Reading a minibinder's interface with a DUF4125 family protein

The starting design was a helical minibinder of 91 residues, modelled against a bacterial DUF4125 family protein.

Target sequence: MDRKQLLEKIIAREAAMFIAVKASEPADCQEMLKTFYLMREMSHSVLAADTLTSYLQDLETAAAAGRNLMTEKYARMENLIPSLNENELIYKIVDIEREWLSEVHKKYPLTIAVEGGFTTYAVCELETYSDATLNLYYRDIFLAATQKRNLVEERYQYLYGNLGFKDLEEVEALAQKRAAVKE

Starting design: MKKKKIPEKFEKLLEMAVFLLKFVSSKKSSEKESSSSSSHSALKFLLSMFGDPFISFLLLVKNLIFDEEEFKKFMKKFFGSNLYKLFLKLF

Predicted complex (target, then binder):
């Protein structure tokens, strides 16, 4: 299965879980799903194929057990249930990603926010991953760090590229130019 | 406020921000902020589903499309005054 097919299957599973959470909400579900798809593609866009294969298995295992990882992630954000996974790799990954977000914010301050909720969101997201997937995720993070890559920056580049911008430099330049006109 | 024609990619950015914000305002049993914990839950739900890019979208909408007062009105359309202040302070 090629990488594009992996992403499509992953996001289809996640979308099914998201729709189940949204079942009692008003219409406009199609446009919300398009946004959800893009955000999940962005998130997964930087991961290696074997990491994605392992995460797809986590999603399939959860579905077979009648679990909804989107509901569980939200419940964790609200402290309504115990931690789903206490693997120390979660916190090592989040520490690296938090530093990367800070670096991206410094480079593109009018484009990329840094806010106090990142750590909580990132931890709750990674708690839904199996230990096998966390090992592969950490390998991907660590390899990128040794290559002087910033995967948070690469995620945002993916996102804004899909929205029709050339790159993050273009987005920031447009925002800076507009800010300079305003007094 | 009536806006001038904006480029298609800015319209797409604004469209995404509007759809994300509609989720918060679409809770039919709580169209008003009856308690702050309910309001925090809606924002945490969005953050849990869409992550930090949600906040960056709003920042960019503010910086590319609106001025400060226009952005405040835009956000209040979806959040109300109390939730808007909370959003800026807590997220």
């Amino acid at each position: 299965m090629d990488r594009k097919q992996l992403l499509e299957k992953i996001i289809a599973r996640e979308a099914a879980m998201f729709i189940a959470v949204k079942a009692s909400e008003p219409a406009d579900c199609q446009e919300m799903l398009k946004t959800f798809y893009l955000m999940r593609e962005m998130s997964h866009s930087v991961l290696a194929a074997d990491t994605l294969t392992s995460y797809l298995q986590d999603l399939e295992t959860a579905a077979a057990a009648g679990r909804n990882l989107m509901t569980e992630k939200y419940a964790r954000m609200e402290n309504l249930i115990p931690s789903l996974n206490e693997n120390e790799l979660i916190y090592k990954i989040v520490d690296i990603e938090r530093e990367w977000l800070s670096e991206v914010h410094k480079k593109y301050p009018l484009t990329i926010a840094v806010e106090g909720g990142f750590t909580t969101y990132a931890v709750c997201e990674l708690e839904t991953y199996s230990d096998a997937t966390l090992n592969l995720y950490y390998r991907d993070i660590f390899l990128a760090a040794t290559q002087k890559r910033n995967l948070v920056e690469e995620r945002y580049q993916y996102l804004y590229g899909n929205l029709g911008f050339k790159d993050l430099e273009e987005v920031e330049a447009l925002a800076q130019k507009r800010a300079a006109v305003k007094e | 406020m009536k806006k001038k024609k904006i480029p298609e990619k800015f319209e797409k950015l604004l469209e995404m921000a509007v759809f994300l914000l509609k989720f918060v305002s679409s809770k039919k049993s709580s169209e008003k902020e009856s308690s702050s914990s309910s309001s925090h839950s809606a924002l945490k739900f969005l953050l849990s589903m869409f992550g930090d890019p949600f906040i960056s979208f709003l920042l960019l909408v503010k910086n590319l499309i609106f001025d400060e007062e226009e952005f405040k009105k835009f956000m209040k359309k979806f959040f109300g005054s109390n939730l808007y202040k909370l959003f800026l302070k807590l997220f």

Every structure and outcome here came from computation, and none was measured.

The binder's first helix laid Met16 and Phe23 against target helices. Its second set Phe50 among hydrophobic target side chains. Its third ran past the target loop around Leu110 and ended in backbone hydrogen bonds to target Arg178. This design was the first running best, and replacements, always in the binder, were carried forward only when they improved the prediction.

1. The first trial put aspartate in place of Phe45, which touched target Phe18, Val21 and Tyr74, and tyrosine in place of Leu60, which touched target Thr111, Tyr160 and Val171. Predicted binding was much like the running best's. The binder shifted, Asp45 found no lasting partner, and Tyr60 hydrogen-bonded to the backbone of target Val171. A gain may have offset a loss.

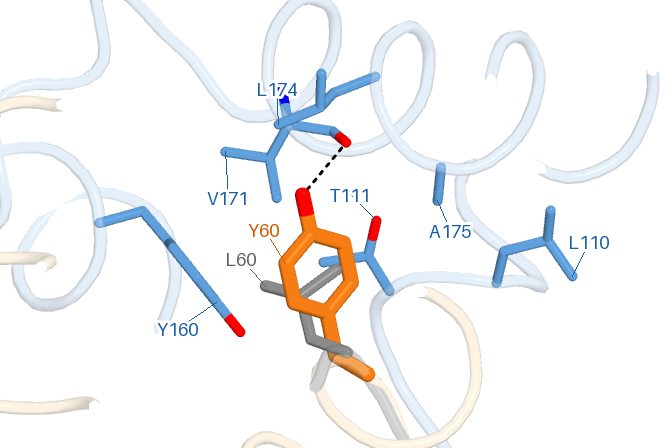
Tyrosine in place of Leu60 near target Thr111, Tyr160 and Val171, with the old side chain gray, the new one orange and target residues blue. The close-ups each come from a single predicted structure, whose polar contacts are dashed; the text follows the consensus of the predictions, so the two can differ.

2. Next came histidine in place of Pro53, which rested against target Met42 and Tyr156. This binder underperformed the running best in predicted binding. His53 kept both contacts and hydrogen-bonded to Tyr156, while binder Asp52 lost its bond to that tyrosine. The site may suit a compact ring better, though the contacts did not settle this.

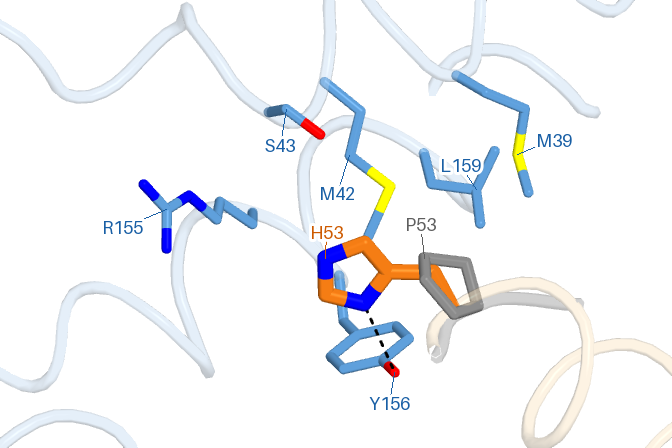
Histidine in place of Pro53, near target Met39, Met42 and Tyr156.

3. Aspartate in place of Asn63 came with glutamate in place of Phe66. Asn63 had hydrogen-bonded to the backbone of target Leu110; both old residues bonded through their own backbones to target Arg178, and Phe66 also to Lys182. Once these replacements were made, the modelled grip loosened. No reliable placement emerged to explain why acids failed to help near these positive charges.

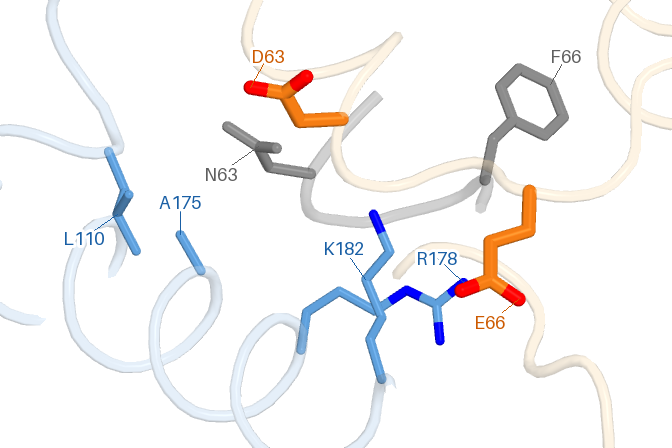
Aspartate in place of Asn63 and glutamate in place of Phe66, with target Leu110, Arg178 and Lys182.

4. Alanine went in place of Ser48, which touched target Tyr74 and Met77 and made a backbone hydrogen bond to target Lys73. The replacement left predicted affinity about unchanged. Ala48 kept the bond and the Tyr74 contact, suggesting that the serine hydroxyl was dispensable.

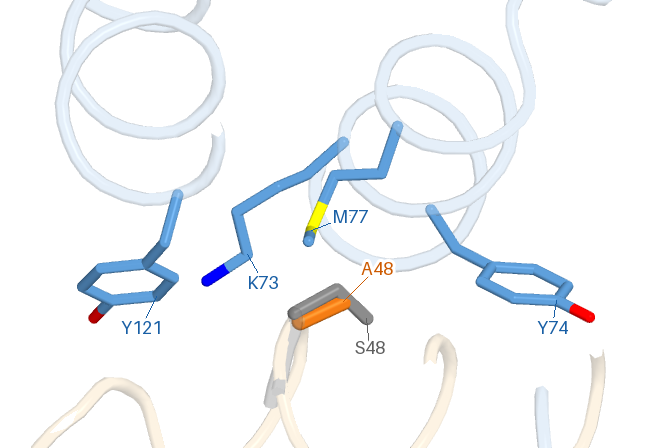
Alanine in place of Ser48, near target Lys73, Tyr74 and Met77.

5. Isoleucine in place of that same Ser48 was paired with methionine in place of Phe50, whose ring lay among target Phe18, Met32, Thr35, Phe36 and Met39. The binder with both was predicted to fall far below the running best. Its position was uncertain. Crowding by the branched isoleucine, loss of the ring, or both could have been responsible.

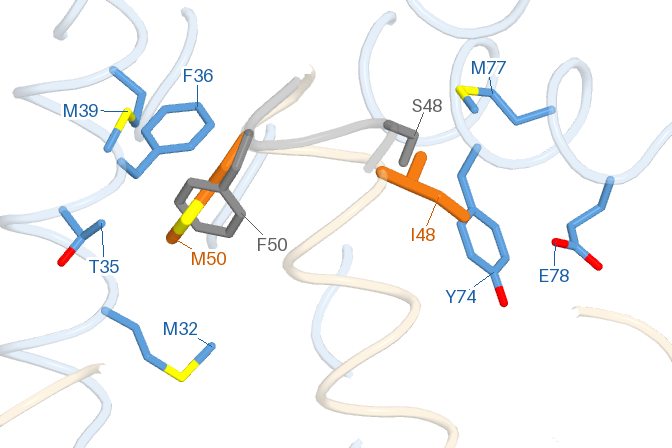
Methionine in place of Phe50 and isoleucine in place of Ser48, with target Phe36, Met39 and Tyr74.

6. Glutamine went in place of Lys22, which had no steady target partner, and alanine in place of Asp52, which touched target Phe118 and hydrogen-bonded to Tyr156. The design was computed to bind about as well as the running best. Gln22 stayed unengaged and Ala52 still met Phe118, so the lost hydrogen bond appeared nonessential.

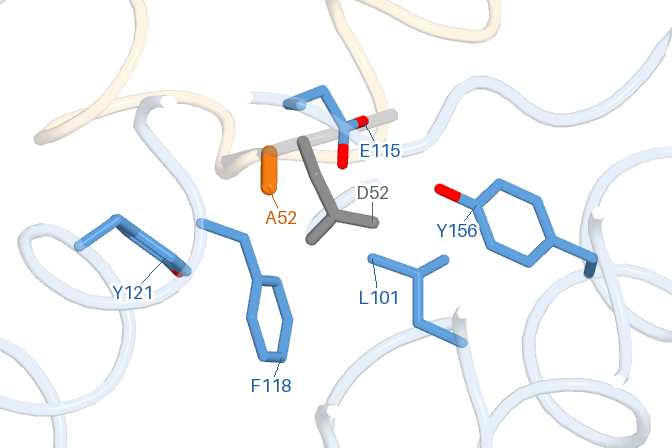
Alanine in place of Asp52, near target Phe118 and Tyr156.

7. This trial combined isoleucine in place of Pro53, beside target Met42 and Tyr156, with tyrosine in place of Asn63, the partner of target Leu110. The binder carrying them trailed the running best in predicted binding. Its contacts could not be trusted, though either larger side chain might have fitted poorly.

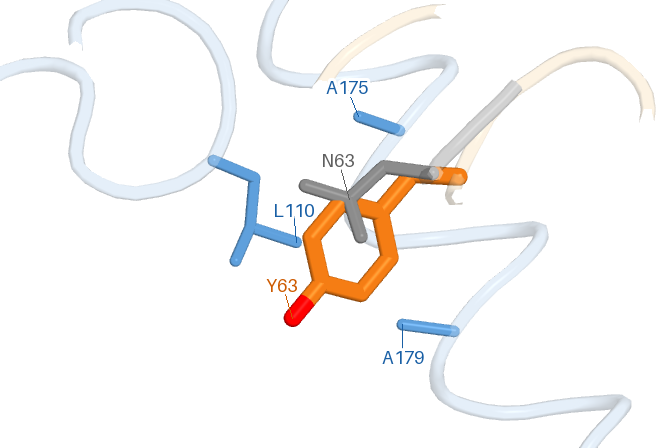
Tyrosine in place of Asn63, with target Leu110, Ala175 and Ala179.

8. Tyrosine in place of Asn63 returned, now with phenylalanine in place of Leu59, which touched target Leu110 and Ala113. With both made, the expected grip was looser than the running best's. Phe59 met target Glu115 instead, and Tyr63 reached target Ala175 and Ala179 but lacked the hydrogen bond to Leu110. A poorer fit along this loop probably outweighed the added contacts.

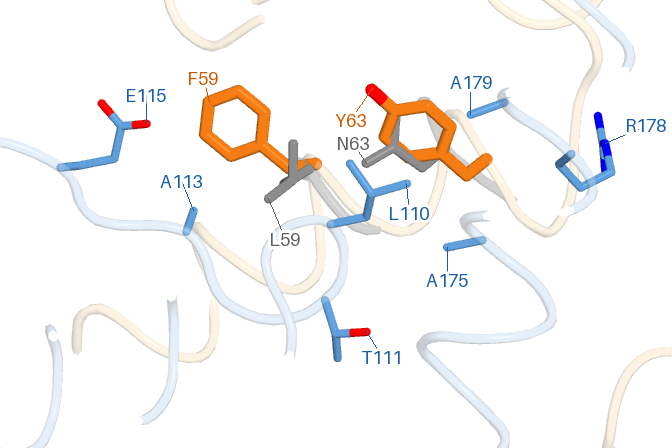
Tyrosine in place of Asn63 and phenylalanine in place of Leu59, near target Leu110, Glu115 and Ala175.

9. Proline went in place of Leu47, a second-helix residue that only grazed target Met77 and Tyr121. This rendered predicted binding far weaker, with no dependable placement. Proline lacks the backbone hydrogen that a helix uses for bonding, so it likely distorted the segment carrying binder Phe50.

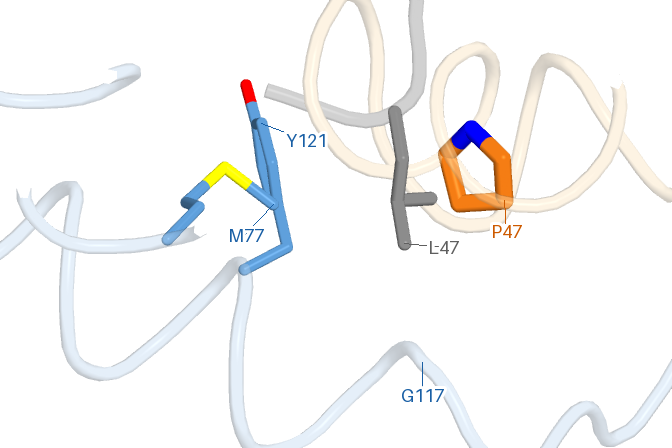
Proline in place of Leu47, with target Met77, Gly117 and Tyr121.

10. Glutamate was tried in place of Phe23, which leaned on target Lys22 and Met32. The binder with this replacement was predicted to underperform the running best. It shifted, Glu23 held no lasting contact, and binder Lys9 lost its salt bridge to target Glu170. A charged group was presumably a poor substitute for the ring's nonpolar surface.

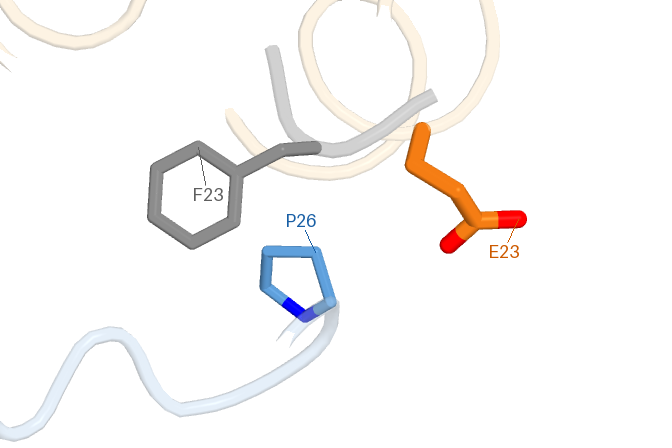
Glutamate in place of Phe23, with target Pro26 and the old binder superimposed on the new pose.

11. Histidine went in place of Phe50, in its hydrophobic patch, and phenylalanine in place of Asp52, beside target Phe118 and Tyr156. The design was modelled to bind more loosely. His50 retained only target Thr35 and Met39, while Phe52 spread across target Leu101 and the stretch from Ala113 to Phe118. That added surface may not have repaid the loss around the smaller, more polar histidine.

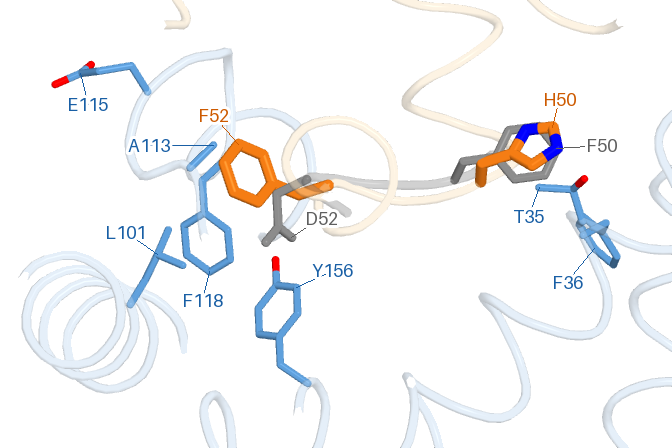
Phenylalanine in place of Asp52 and histidine in place of Phe50, near target Thr35, Leu101 and Phe118.

12. Leucine in place of Phe50 altered only the residue facing the patch around target Phe36. This binder fell short of the running best in predicted binding and could not be placed with confidence. Hydrophobicity alone seemed insufficient, pointing to the size and flat shape of the phenyl ring.

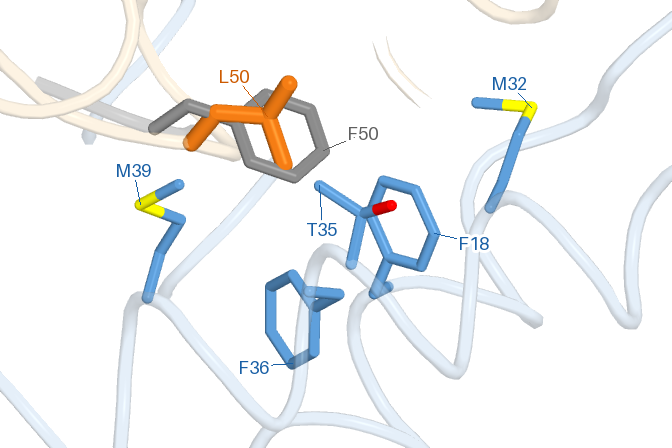
Leucine in place of Phe50, with target Phe18, Phe36 and Met39.

13. Arginine went in place of Lys9, which touched target Gly164 and Phe165 and paired with Glu170, and threonine in place of Val18, which had no steady target contact. Once both were made, the predicted grip tightened, and this design became the running best. Arg9 kept those contacts and added a hydrogen bond to the Gly164 backbone, while Thr18 remained unengaged. Arginine's extra hydrogen-bond donors offered a plausible reason, but neither replacement was tested alone.

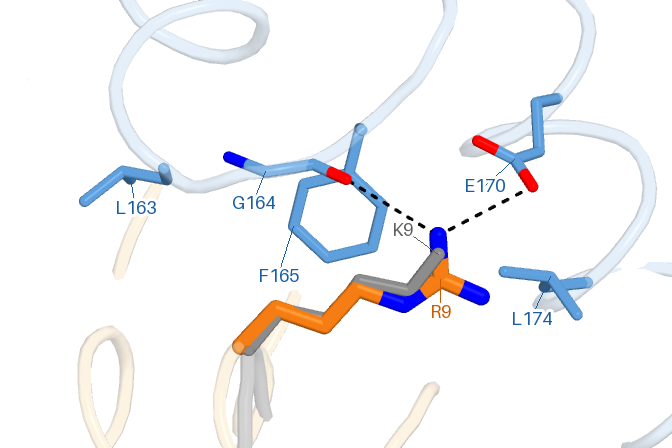
Arginine in place of Lys9, near target Gly164, Phe165 and Glu170.

14. Glutamate went in place of Leu90, which brushed target Val114 and Glu115 from the fifth helix. The replacement left predicted binding about where it was. Glu90 skimmed the same residues and target Gly116, probably too lightly to matter, and was not kept.

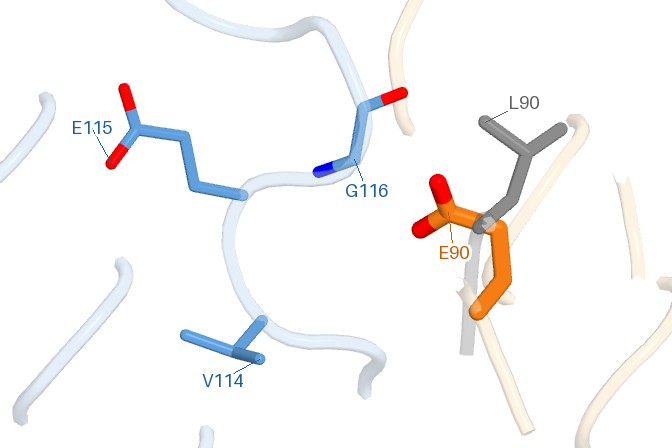
Glutamate in place of Leu90, near target Val114, Glu115 and Gly116.

15. Valine was tried in place of Phe57, which in the running best lay against target Met39, Leu159, Tyr160 and Leu163. The binder with valine was predicted to outbind the running best and succeeded it. Val57 only grazed Leu159 and Tyr160, but binder Met16 now reached Met39 and Leu159. Removing the bulky ring may have let the first helix settle there.

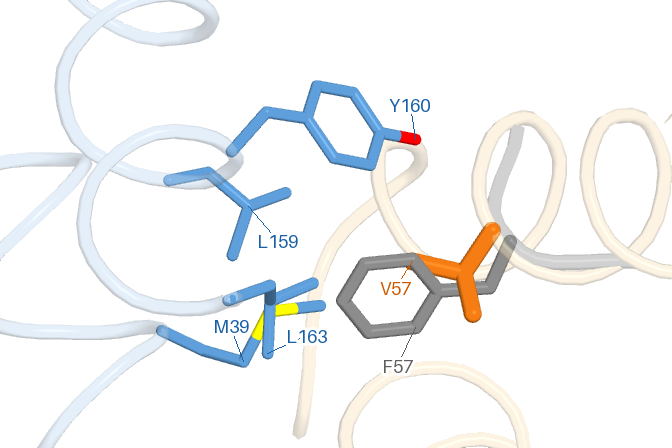
Valine in place of Phe57, near target Met39, Leu159, Tyr160 and Leu163.

16. Leucine went in place of Phe79, a loop residue with no lasting target contact. The design was computed to bind more tightly and became the running best. Leu79 likewise had no partner, and binder Met16 lost touch with target Met39, so the contacts did not explain the gain.

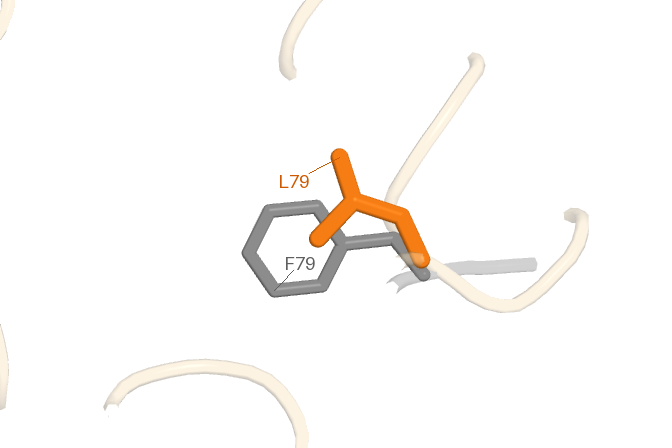
Leucine in place of Phe79, with no target residue near enough to draw.

17. Phenylalanine went in place of Ser48, then resting against target Lys73 and Tyr74. The binder carrying it underperformed the running best in predicted binding. Phe48 reached target Met77 and Tyr121, but binder Ser41 lost its hydrogen bond to target Glu78, and binder Leu47 parted from Met77. Bulk here probably displaced neighbours, consistent with the earlier tolerance of alanine.

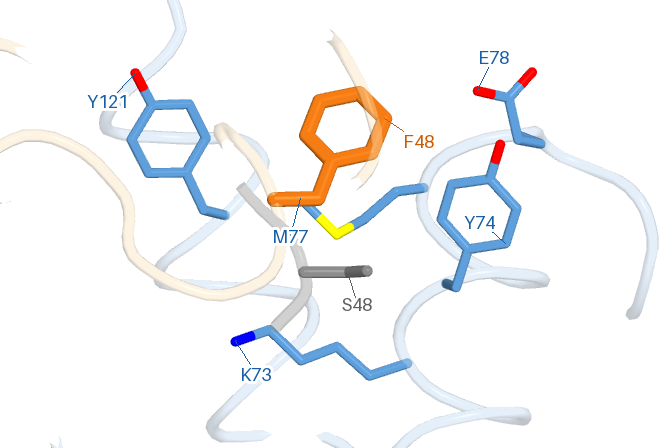
Phenylalanine in place of Ser48, near target Tyr74, Met77, Glu78 and Tyr121.

The overall best was the design from trial 16, carrying Arg9, Thr18, Val57 and Leu79. It was predicted to bind far better than the start, with a confidently modelled interface.

Final design: MKKKKIPERFEKLLEMATFLLKFVSSKKSSEKESSSSSSHSALKFLLSMFGDPFISVLLLVKNLIFDEEEFKKFMKKFLGSNLYKLFLKLF

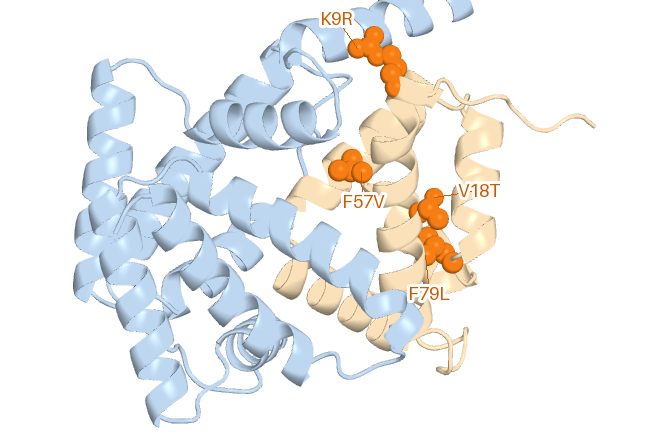
The whole final complex, with the target pale blue, the binder pale orange and side chains that differ from the start as orange spheres.

Against this target, the predictions favored phenylalanine at binder positions 50 and 23, covering the nonpolar surface around target Phe18. They favored compact residues nearby: serine or alanine at 48, proline at 53, and valine over phenylalanine at 57, with binder Met16 reaching target Leu159. The preferred design kept Leu59 and Asn63 along the target's Leu110 loop, although these were only replaced in paired trials. It also paired Arg9, introduced alongside Thr18, with target Glu170, and carried leucine at 79 for reasons the interface did not reveal. The predictions disfavored proline at binder position 47, bulk at 48, substitutes for the phenyl ring at 50, glutamate at 23, and acids at 63 and 66 together.